Design review of a minibinder against a bacterial macro domain

The target is a bacterial macro domain-containing protein, and the site poses an awkward chemical problem. Much of it is glycine-rich loop, which offers exposed backbone and few hydrophobic side chains, and both the loops and a neighbouring helix carry arginines. A binder has to compete with water for these polar groups while finding enough nonpolar surface to bury.

Target sequence: MAETITYLRGDATAPQGKGARIIAHVCNDLGGWGKGFVLALSRRWPEPEAAFRRWHRERAGNDFGLGALQLVQVGPQLWVANMVGQRGIRTGRSTGVPVRYEAIDAALARLAPEARRLGASVHMPRIGCGLAGGRWERVEPLIAERLTARGVPVTVYDH

The starting design is a helical minibinder of 65 residues: MKLEFKTQEEMIEFVKKLDPDFADELQKRAREPGGKEKVLKLLKEKYGEDAISKEDFDDLFVMFL

Predicted complex (target, then binder):
């Protein structure tokens, strides 16, 4: 069993390995899907964006918000995990960063039982760090605690 | 009514408090060809012809993508 994160160069939207796989990534809490990794997802599958936008549009009656998780199936053994882990969207005049580490932690905690139920490995870019402005040294321990320490294999992809 | 934002936080709160159907339409239009002009037109129709500065609109528009 892998208790540490595997790092590879590659495309997180084409995860390596066999069996059930979940592609995890961080979404904003405004329902946006316009920049970054989400565009790579949409080039492959329409379902994650469509599900995310509906979840947000109908948020008055559901659990959408910071820390929430939505799992969207895109193939027989492939899912995309929309994790709401950033507040807003960074603009050219932002004075802070969108990342919310507590929200990422909460979403990862919800992801672990889903990954175990599916027998799935989790695959991701460096979540929370690009446009969200986070620091990987703050995110990596969350992944270790919530996923790898609980028997869920994780691969992080650098391109 | 004029839309003025001193901080990005004010802008985020404005977006979060929009009527969901209106926000959904802004997001749909934002992603179309000419989306920037379409979104600006919708904002002017709702809030007035001089509702928002170009500077504030350029930042706000990003939040509907």
């Amino acid at each position: 069993m892998a208790e540490t994160i595997t790092y590879l160069r590659g495309d997180a939207t084409a995860p390596q390995g066999k069996g059930a796989r979940i592609i995890a990534h961080v979404c904003n809490d405004l329902g946006g899907w316009g920049k970054g990794f989400v565009l790579a997802l949409s080039r492959r599958w329409p379902e994650p964006e469509a599900a995310f936008r509906r979840w947000h549009r109908e948020r008055a009656g559901n659990d959408f918000g910071l820390g929430a998780l939505q799992l969207v199936q895109v193939g027989p053994q492939l899912w995309v995990a929309n994790m709401v882990g950033q507040r807003g969207i960074r603009t050219g005049r932002s004075t802070g960063v969108p990342v919310r580490y507590e929200a990422i932690d909460a979403a990862l905690a919800r992801l672990a039982p889903e990954a175990r139920r599916l027998g799935a490995s989790v695959h991701m870019p460096r979540i929370g760090c690009g446009l969200a402005g986070g620091r990987w040294e703050r995110v990596e321990p969350l992944i270790a605690e919530r996923l790898t320490a609980r028997g869920v294999p994780v691969t992080v992809y650098d391109h | 009514m004029k839309l003025e934002f001193k901080t990005q936080e004010e802008m985020i709160e404005f977006v979060k408090k929009l009527d969901p159907d209106f926000a959904d339409e802004l997001q749909k239009r934002a992603r179309e060809p000419g989306g920037k002009e379409k979104v600006l037109k919708l904002l002017k129709e709702k809030y007035g012809e001089d509702a928002i500065s170009k500077e504030d609109f350029d930042d706000l528009f990003v939040m509907f993508l």

All structures and effects described here come from computation, and none has been measured in an experiment. Each variant is made from, and compared with, the best design so far, called the template.

1. Introduced into the starting design, threonine in place of Gln8 and leucine in place of Met63 produce a predicted gain in binding. In the binder's first helix, Gln8 lies against the target's Thr91 and Ser94 and hydrogen bonds to both. Thr8 keeps these contacts and exchanges a hydrogen bond to the backbone of target Ile89 for one to the backbone of Ser94. In the fourth helix, Met63 meets only target Leu30, whereas Leu63 also reaches Ile89 and Thr91. Binder Ile12 loses its contact with target Arg87. The branched side chains may fit the loops more closely, but the gain cannot be assigned to either mutation alone. Both are carried forward.

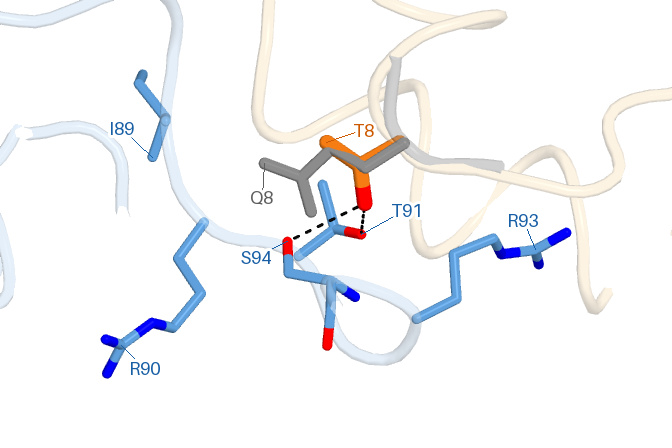
Threonine (orange) in place of Gln8 (gray), with target residues Ile89, Arg90, Thr91, Arg93 and Ser94 in blue. Dashes in these pictures mark polar contacts in a single prediction; the text counts only contacts that most of the models share.

2. The variant with histidine in place of Thr8 behaves in the prediction as a compromised binder. His8 still hydrogen bonds to the target's Thr91 and Ser94 and adds contact with Arg93, but its backbone partner reverts from Ser94 to Ile89, as with glutamine. Elsewhere, binder Val62 gains contact with target Thr91, and binder Arg31 loses a hydrogen bond to the backbone of target Gly31. A reasonable inference is that this loop prefers a short hydroxyl side chain that can bond to the Ser94 backbone. The template keeps Thr8.

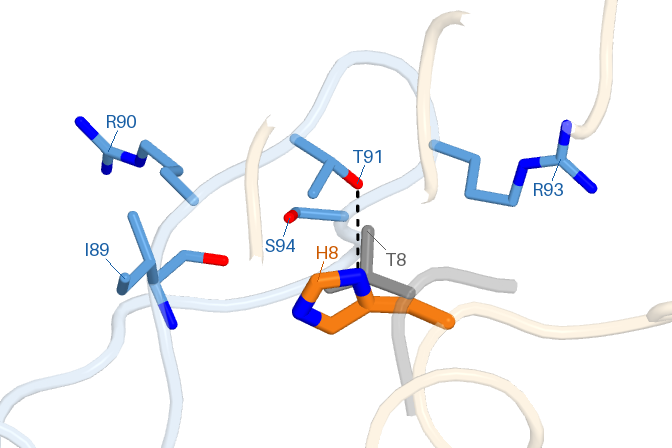
Histidine in place of Thr8, beside target Ile89, Thr91, Arg93 and Ser94.

3. In comparison to the template, the binder carrying isoleucine in place of Asp56 shows a large loss of predicted affinity. Asp56, in the fourth helix, forms a salt bridge with the target's Arg93, which a hydrocarbon side chain cannot do. The variant yields no reliable bound structure, so its contacts are unknown. Loss of the charge pair is a plausible cause, although an effect on the helix itself cannot be excluded. Asp56 stays.

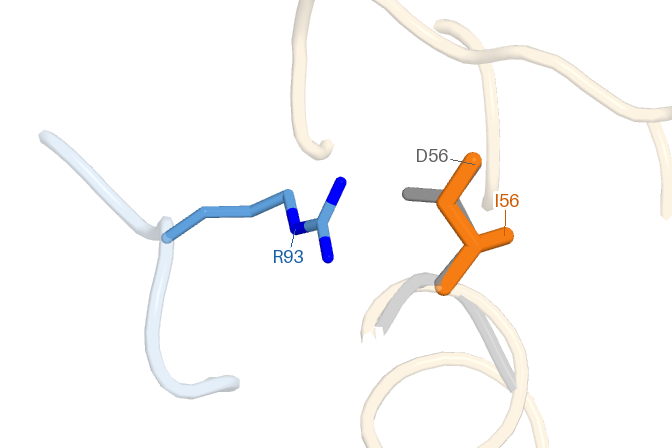
Isoleucine in place of Asp56, overlaid on the template's pose, with target Arg93.

4. The variant with valine in place of Ile12 and arginine in place of Asp56, set against the template, is predicted to be a far weaker binder. In the template, Ile12 of the first helix rests on target Gly88, and Asp56 pairs with target Arg93. The variant cannot be placed on the target with confidence. Valine has less reach, and arginine would set a positive charge beside Arg93. The previous variant suggests that losing the aspartate could be enough, but the two mutations are not separated here. Neither is kept.

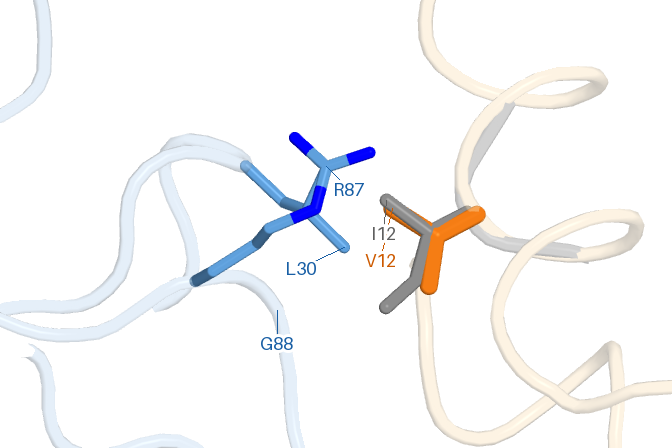
Valine in place of Ile12, overlaid on the template's pose, with target Leu30, Arg87 and Gly88.

5. Consider aspartate in place of Glu55, which leaves predicted binding about where it is. This fourth-helix residue hydrogen bonds to the target's Arg93 through its own backbone, both before and after the mutation. Shortening the side chain preserves that bond and the negative charge, which probably explains the tolerance. The template retains Glu55.

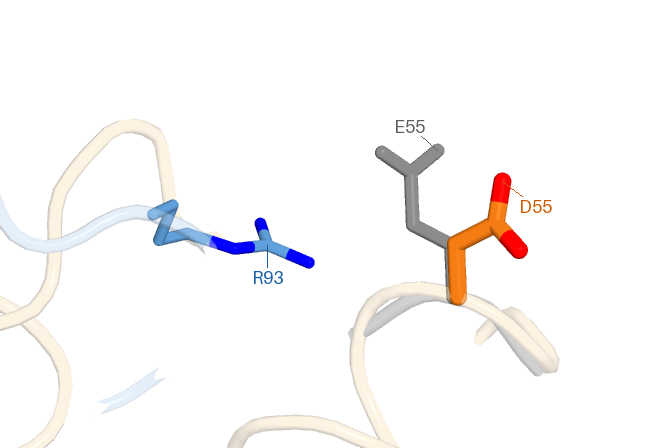
Aspartate in place of Glu55, near target Arg93.

6. The mutant with tryptophan in place of Arg31 looks like a large step backward in modelled binding. Binder Arg31, in the second helix, hydrogen bonds to the backbone of target Gly31 and lies against target Arg53 despite their like charges. Tryptophan removes that repulsion, yet no dependable binding arrangement emerges. The bulky, rigid ring may be unable to replace a flexible side chain that donates hydrogen bonds into the loop. The mutation is dropped.

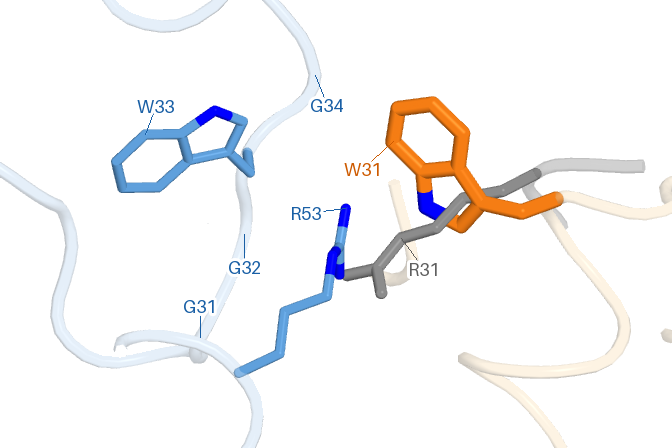
Tryptophan in place of binder Arg31, with target Gly31, Gly32, Trp33, Gly34 and Arg53.

7. Introduced into the template, glutamine in place of Glu9 produces a large loss in computed binding. Glu9 projects from the first helix to form a salt bridge with the target's Arg87. The variant's position on the target is too uncertain for new contacts to be read. Because glutamine is nearly the same size as glutamate, the result points to the charge as the important property, even with binder Glu13 available to pair with the same arginine. Glu9 is retained.

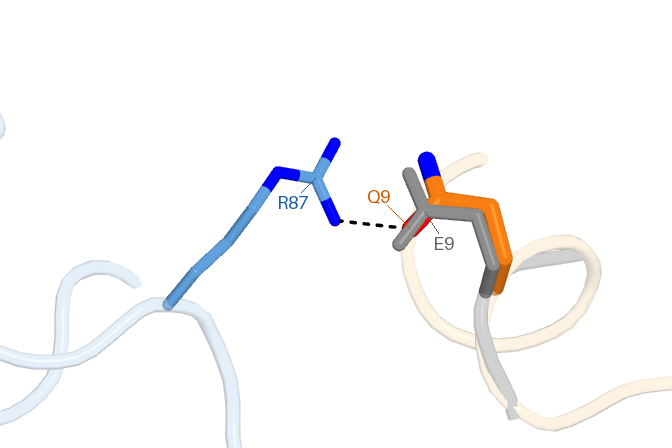
Glutamine in place of Glu9, shown with target Arg87.

8. The variant with glutamate in place of Thr8 is modelled as a severely compromised binder. Glu8 still touches and hydrogen bonds to target Ser94, but gives up the bond to its backbone and all contact with Thr91. Binder Ile12 also leaves target Gly88, while binder Val62 gains contact with Thr91. Although this target loop is rich in arginine, the new acid finds no salt bridge, so it probably pays a cost for shedding water while losing threonine's close fit. The template is unchanged.

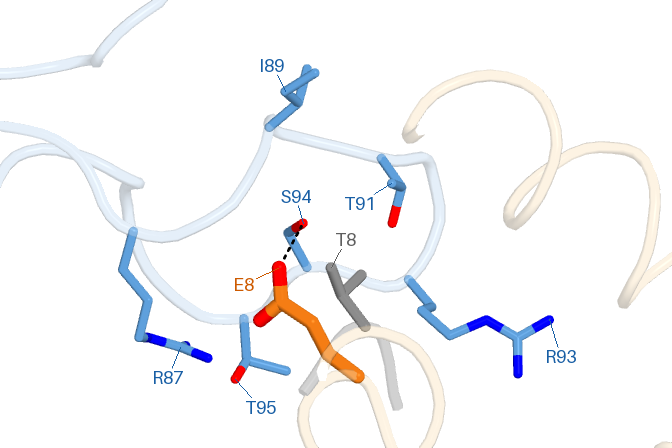
Glutamate in place of Thr8, with target Arg87, Ile89, Thr91, Arg93 and Ser94.

9. In comparison to the template, the binder carrying glutamate in place of Thr8 and alanine in place of Leu65 shows a large drop in expected affinity. Glu8 again holds only target Ser94. At the binder's C-terminus, Ala65 shifts a backbone-to-backbone hydrogen bond from target Trp33 to Gly34. Binder Val62 gains contact with target Thr91, and binder Arg31 loses its bond to target Gly31. Glu8 alone already gives a large predicted loss, so alanine evidently fails to rescue it, and its own effect remains unknown. Both mutations are discarded.

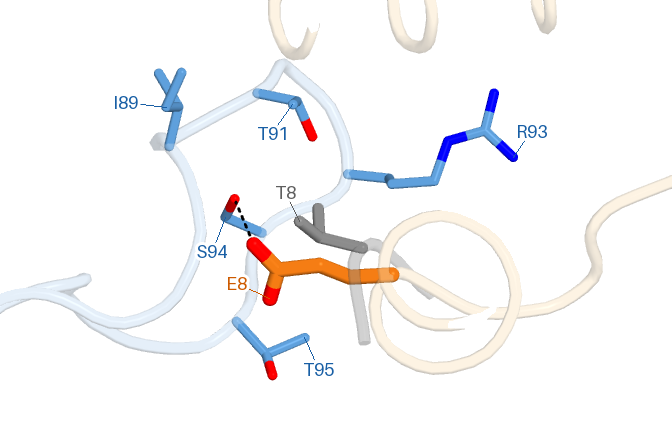
Glutamate in place of Thr8, with target Ile89, Thr91, Arg93, Ser94 and Thr95.

10. The variant with leucine in place of Ala23, set against the template, is predicted to be a far stronger binder. Ala23, in the second helix, makes no consistent contact, whereas leucine reaches the target's His56. Binder Val15 also gains contact with target Leu30, and binder Pro20 with target Arg57. Binder Arg31 moves its hydrogen bond from the backbone of target Gly31 to that of Trp33 and no longer rests on Arg53. The larger nonpolar side chain may fill a gap and help the neighbouring surface settle, so the benefit need not come from His56 alone. This variant becomes the template.

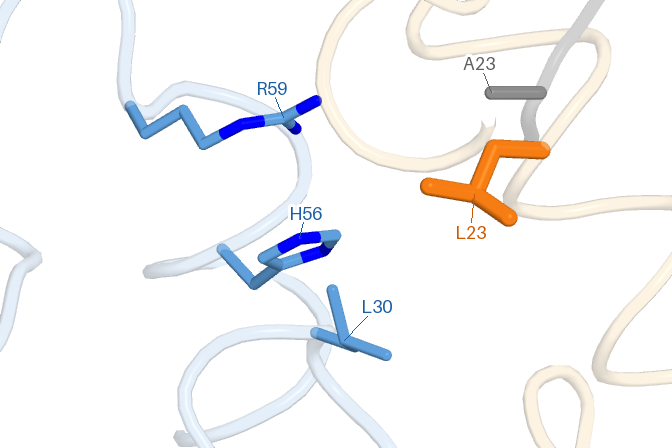
Leucine in place of Ala23, with target Leu30, His56 and Arg59.

11. Consider glutamate in place of Thr8 together with isoleucine in place of Gln27, a pair that worsens predicted binding. Glu8 once more loses target Thr91 and the Ser94 backbone. In the second helix, Gln27 hydrogen bonds to the backbone of target Leu30, while Ile27 has no side-chain donor and leans on target Gly31 instead. Binder Ile12, Val15 and Pro20 lose their respective contacts with target Gly88, Leu30 and Arg57. The loss is milder than in the earlier Glu8 variants, but the template differs, so it does not show that isoleucine helps. Neither mutation is adopted.

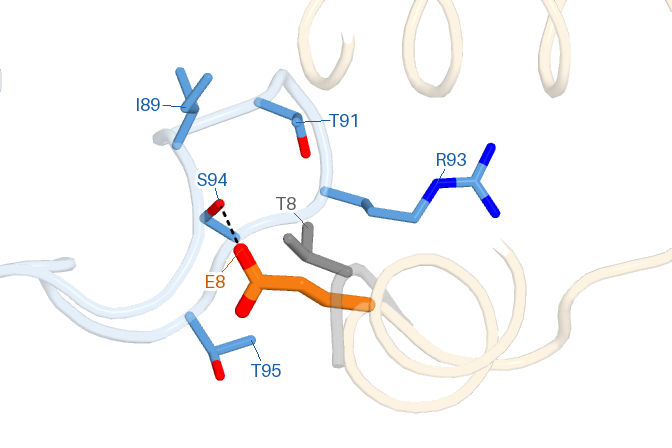
Glutamate in place of Thr8, beside target Ile89, Thr91, Arg93 and Ser94.

12. The mutant with aspartate in place of Lys28 looks like an improvement in computed binding. Lys28, in the second helix, only grazes the target's Arg53, and Asp28 forms a salt bridge with it. Turning a like charge into a complementary one is the likely source of the gain. Binder Leu23 loses its contact with target His56, a further hint that its value may extend beyond that pairing. Asp28 joins the template.

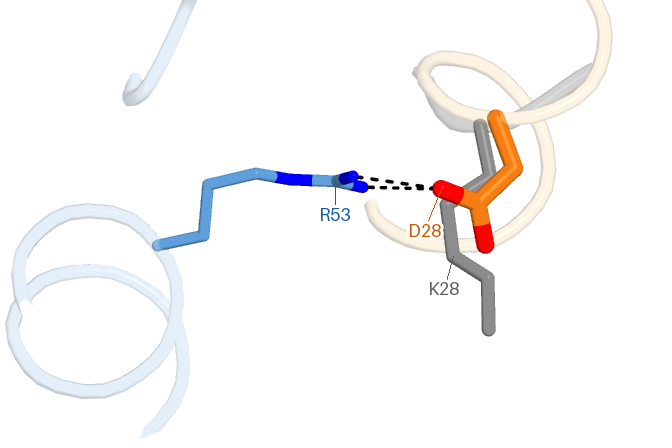
Aspartate in place of Lys28, next to target Arg53.

13. Introduced into the template, glutamate in place of Lys36 produces no net change in predicted binding. The position lies in the third helix, and neither side chain engages the target consistently. Making the binder more negative seems to achieve little when the new acid has no partner within reach. Lys36 remains.

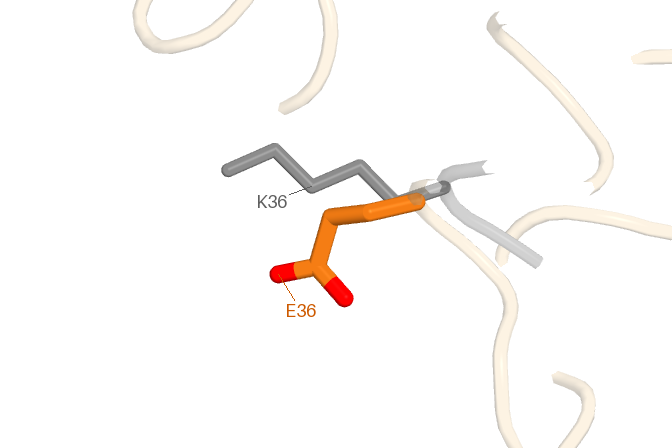
Glutamate in place of Lys36, with no target residue near enough to be drawn.

14. The variant with lysine in place of Asp24 behaves in the model as roughly equivalent to the template. Asp24, in the second helix, forms salt bridges with the target's Arg53 and Arg57, and its backbone hydrogen bonds to Arg53. Lys24 simply lies against Arg57. The contacts do not explain why this charge reversal costs so little, and they show that a modelled salt bridge need not be an important one. The template keeps Asp24.

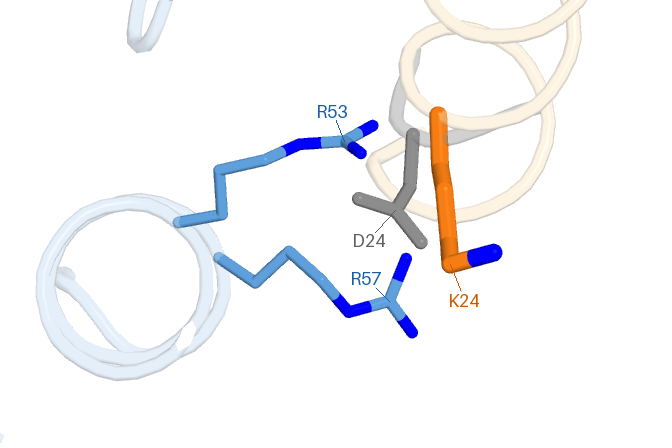
Lysine in place of Asp24, with target Arg53 and Arg57.

15. In comparison to the template, the binder carrying glutamate in place of Lys6 and methionine in place of Leu65 shows essentially no change in predicted affinity. Position 6, in a binder loop, only brushes target Arg93 with either charge. Met65 keeps leucine's contact with target Lys35 and adds packing and a backbone-to-backbone hydrogen bond with Gly34, while binder Val62 gains contact with target Thr91. Contacts at a chain end may be too mobile to add much, though opposing effects of the two mutations cannot be ruled out. Neither is carried forward.

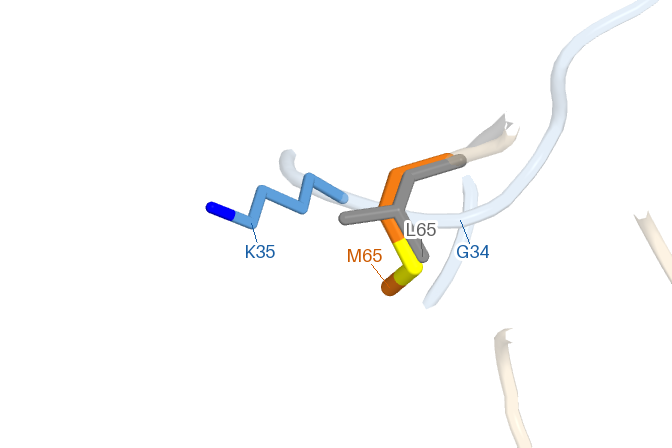
Methionine in place of Leu65, with target Gly34 and Lys35.

16. The variant with aspartate in place of Arg31, set against the template, is a far weaker binder by prediction. In this template, Arg31 hydrogen bonds to the backbone of target Trp33, rests on Gly34 and forms a salt bridge with Glu49, while sitting near Arg53. Asp31 pairs with Arg53, but forfeits the other interactions and brings a negative charge close to Glu49. Binder Asp24 loses its bonds to Arg53, and binder Lys16 its backbone hydrogen bond to target Arg59, although binder Leu65 gains a backbone bond with Trp33. Together with the tryptophan result, this suggests that arginine's reach and hydrogen bonding outweigh the repulsion from Arg53. Arg31 stays.

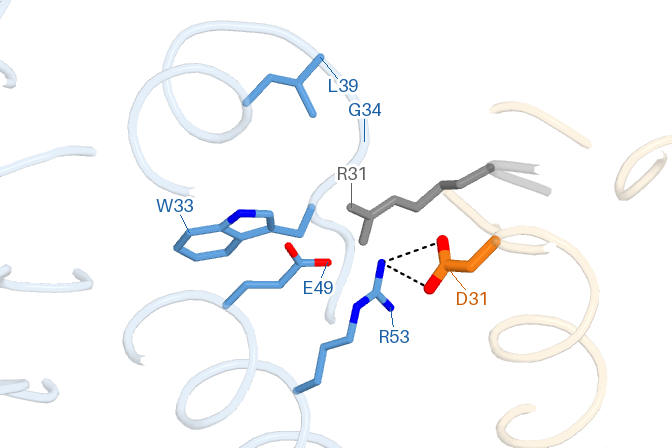
Aspartate in place of binder Arg31, with target Trp33, Gly34, Leu39, Glu49 and Arg53.

The best design overall is variant 12, which differs from the start by Thr8, Leu23, Asp28 and Leu63. It is predicted to bind far better than the starting design, and its interface is modelled with confidence.

Final sequence: MKLEFKTTEEMIEFVKKLDPDFLDELQDRAREPGGKEKVLKLLKEKYGEDAISKEDFDDLFVLFL

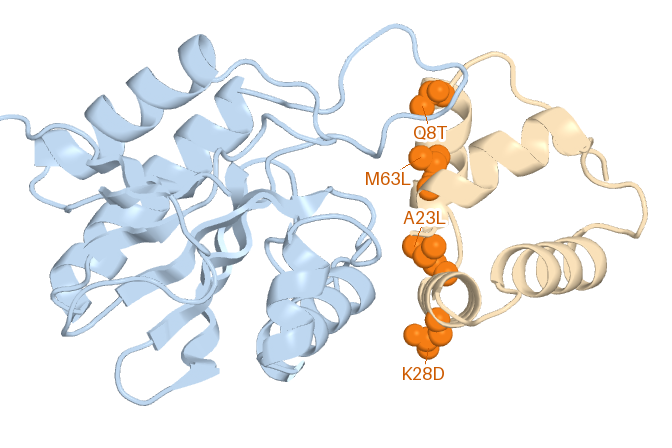
The final complex, with the target in pale blue, the binder in pale orange and the side chains that differ from the start as orange spheres.

The predictions favor a binder that places acids directly against particular target arginines: Glu9 at Arg87, Asp56 at Arg93 and Asp28 at Arg53. They also favor side chains that hydrogen bond to the target's loop backbone, with a compact threonine at binder position 8 for Ser94 and a long arginine at position 31 for Trp33, where it can also pair with Glu49. Leucine at binder position 23 gives the largest predicted gain, and leucine at 63 covers target Leu30, Ile89 and Thr91, although its benefit is seen only together with Thr8. Binder Glu13, Lys16 and Asp59 form further modelled salt bridges whose importance is untested.

The predictions argue against removing the charge at binder position 9 or 56, putting histidine or glutamate at 8, and replacing Arg31 with tryptophan or aspartate. They tolerate the mutations tried at 24, 36 and 55, and the pair at 6 and 65. On this arginine-rich site, an added acid is favored where it reaches a positive partner without displacing a side chain that already satisfies the target's loops.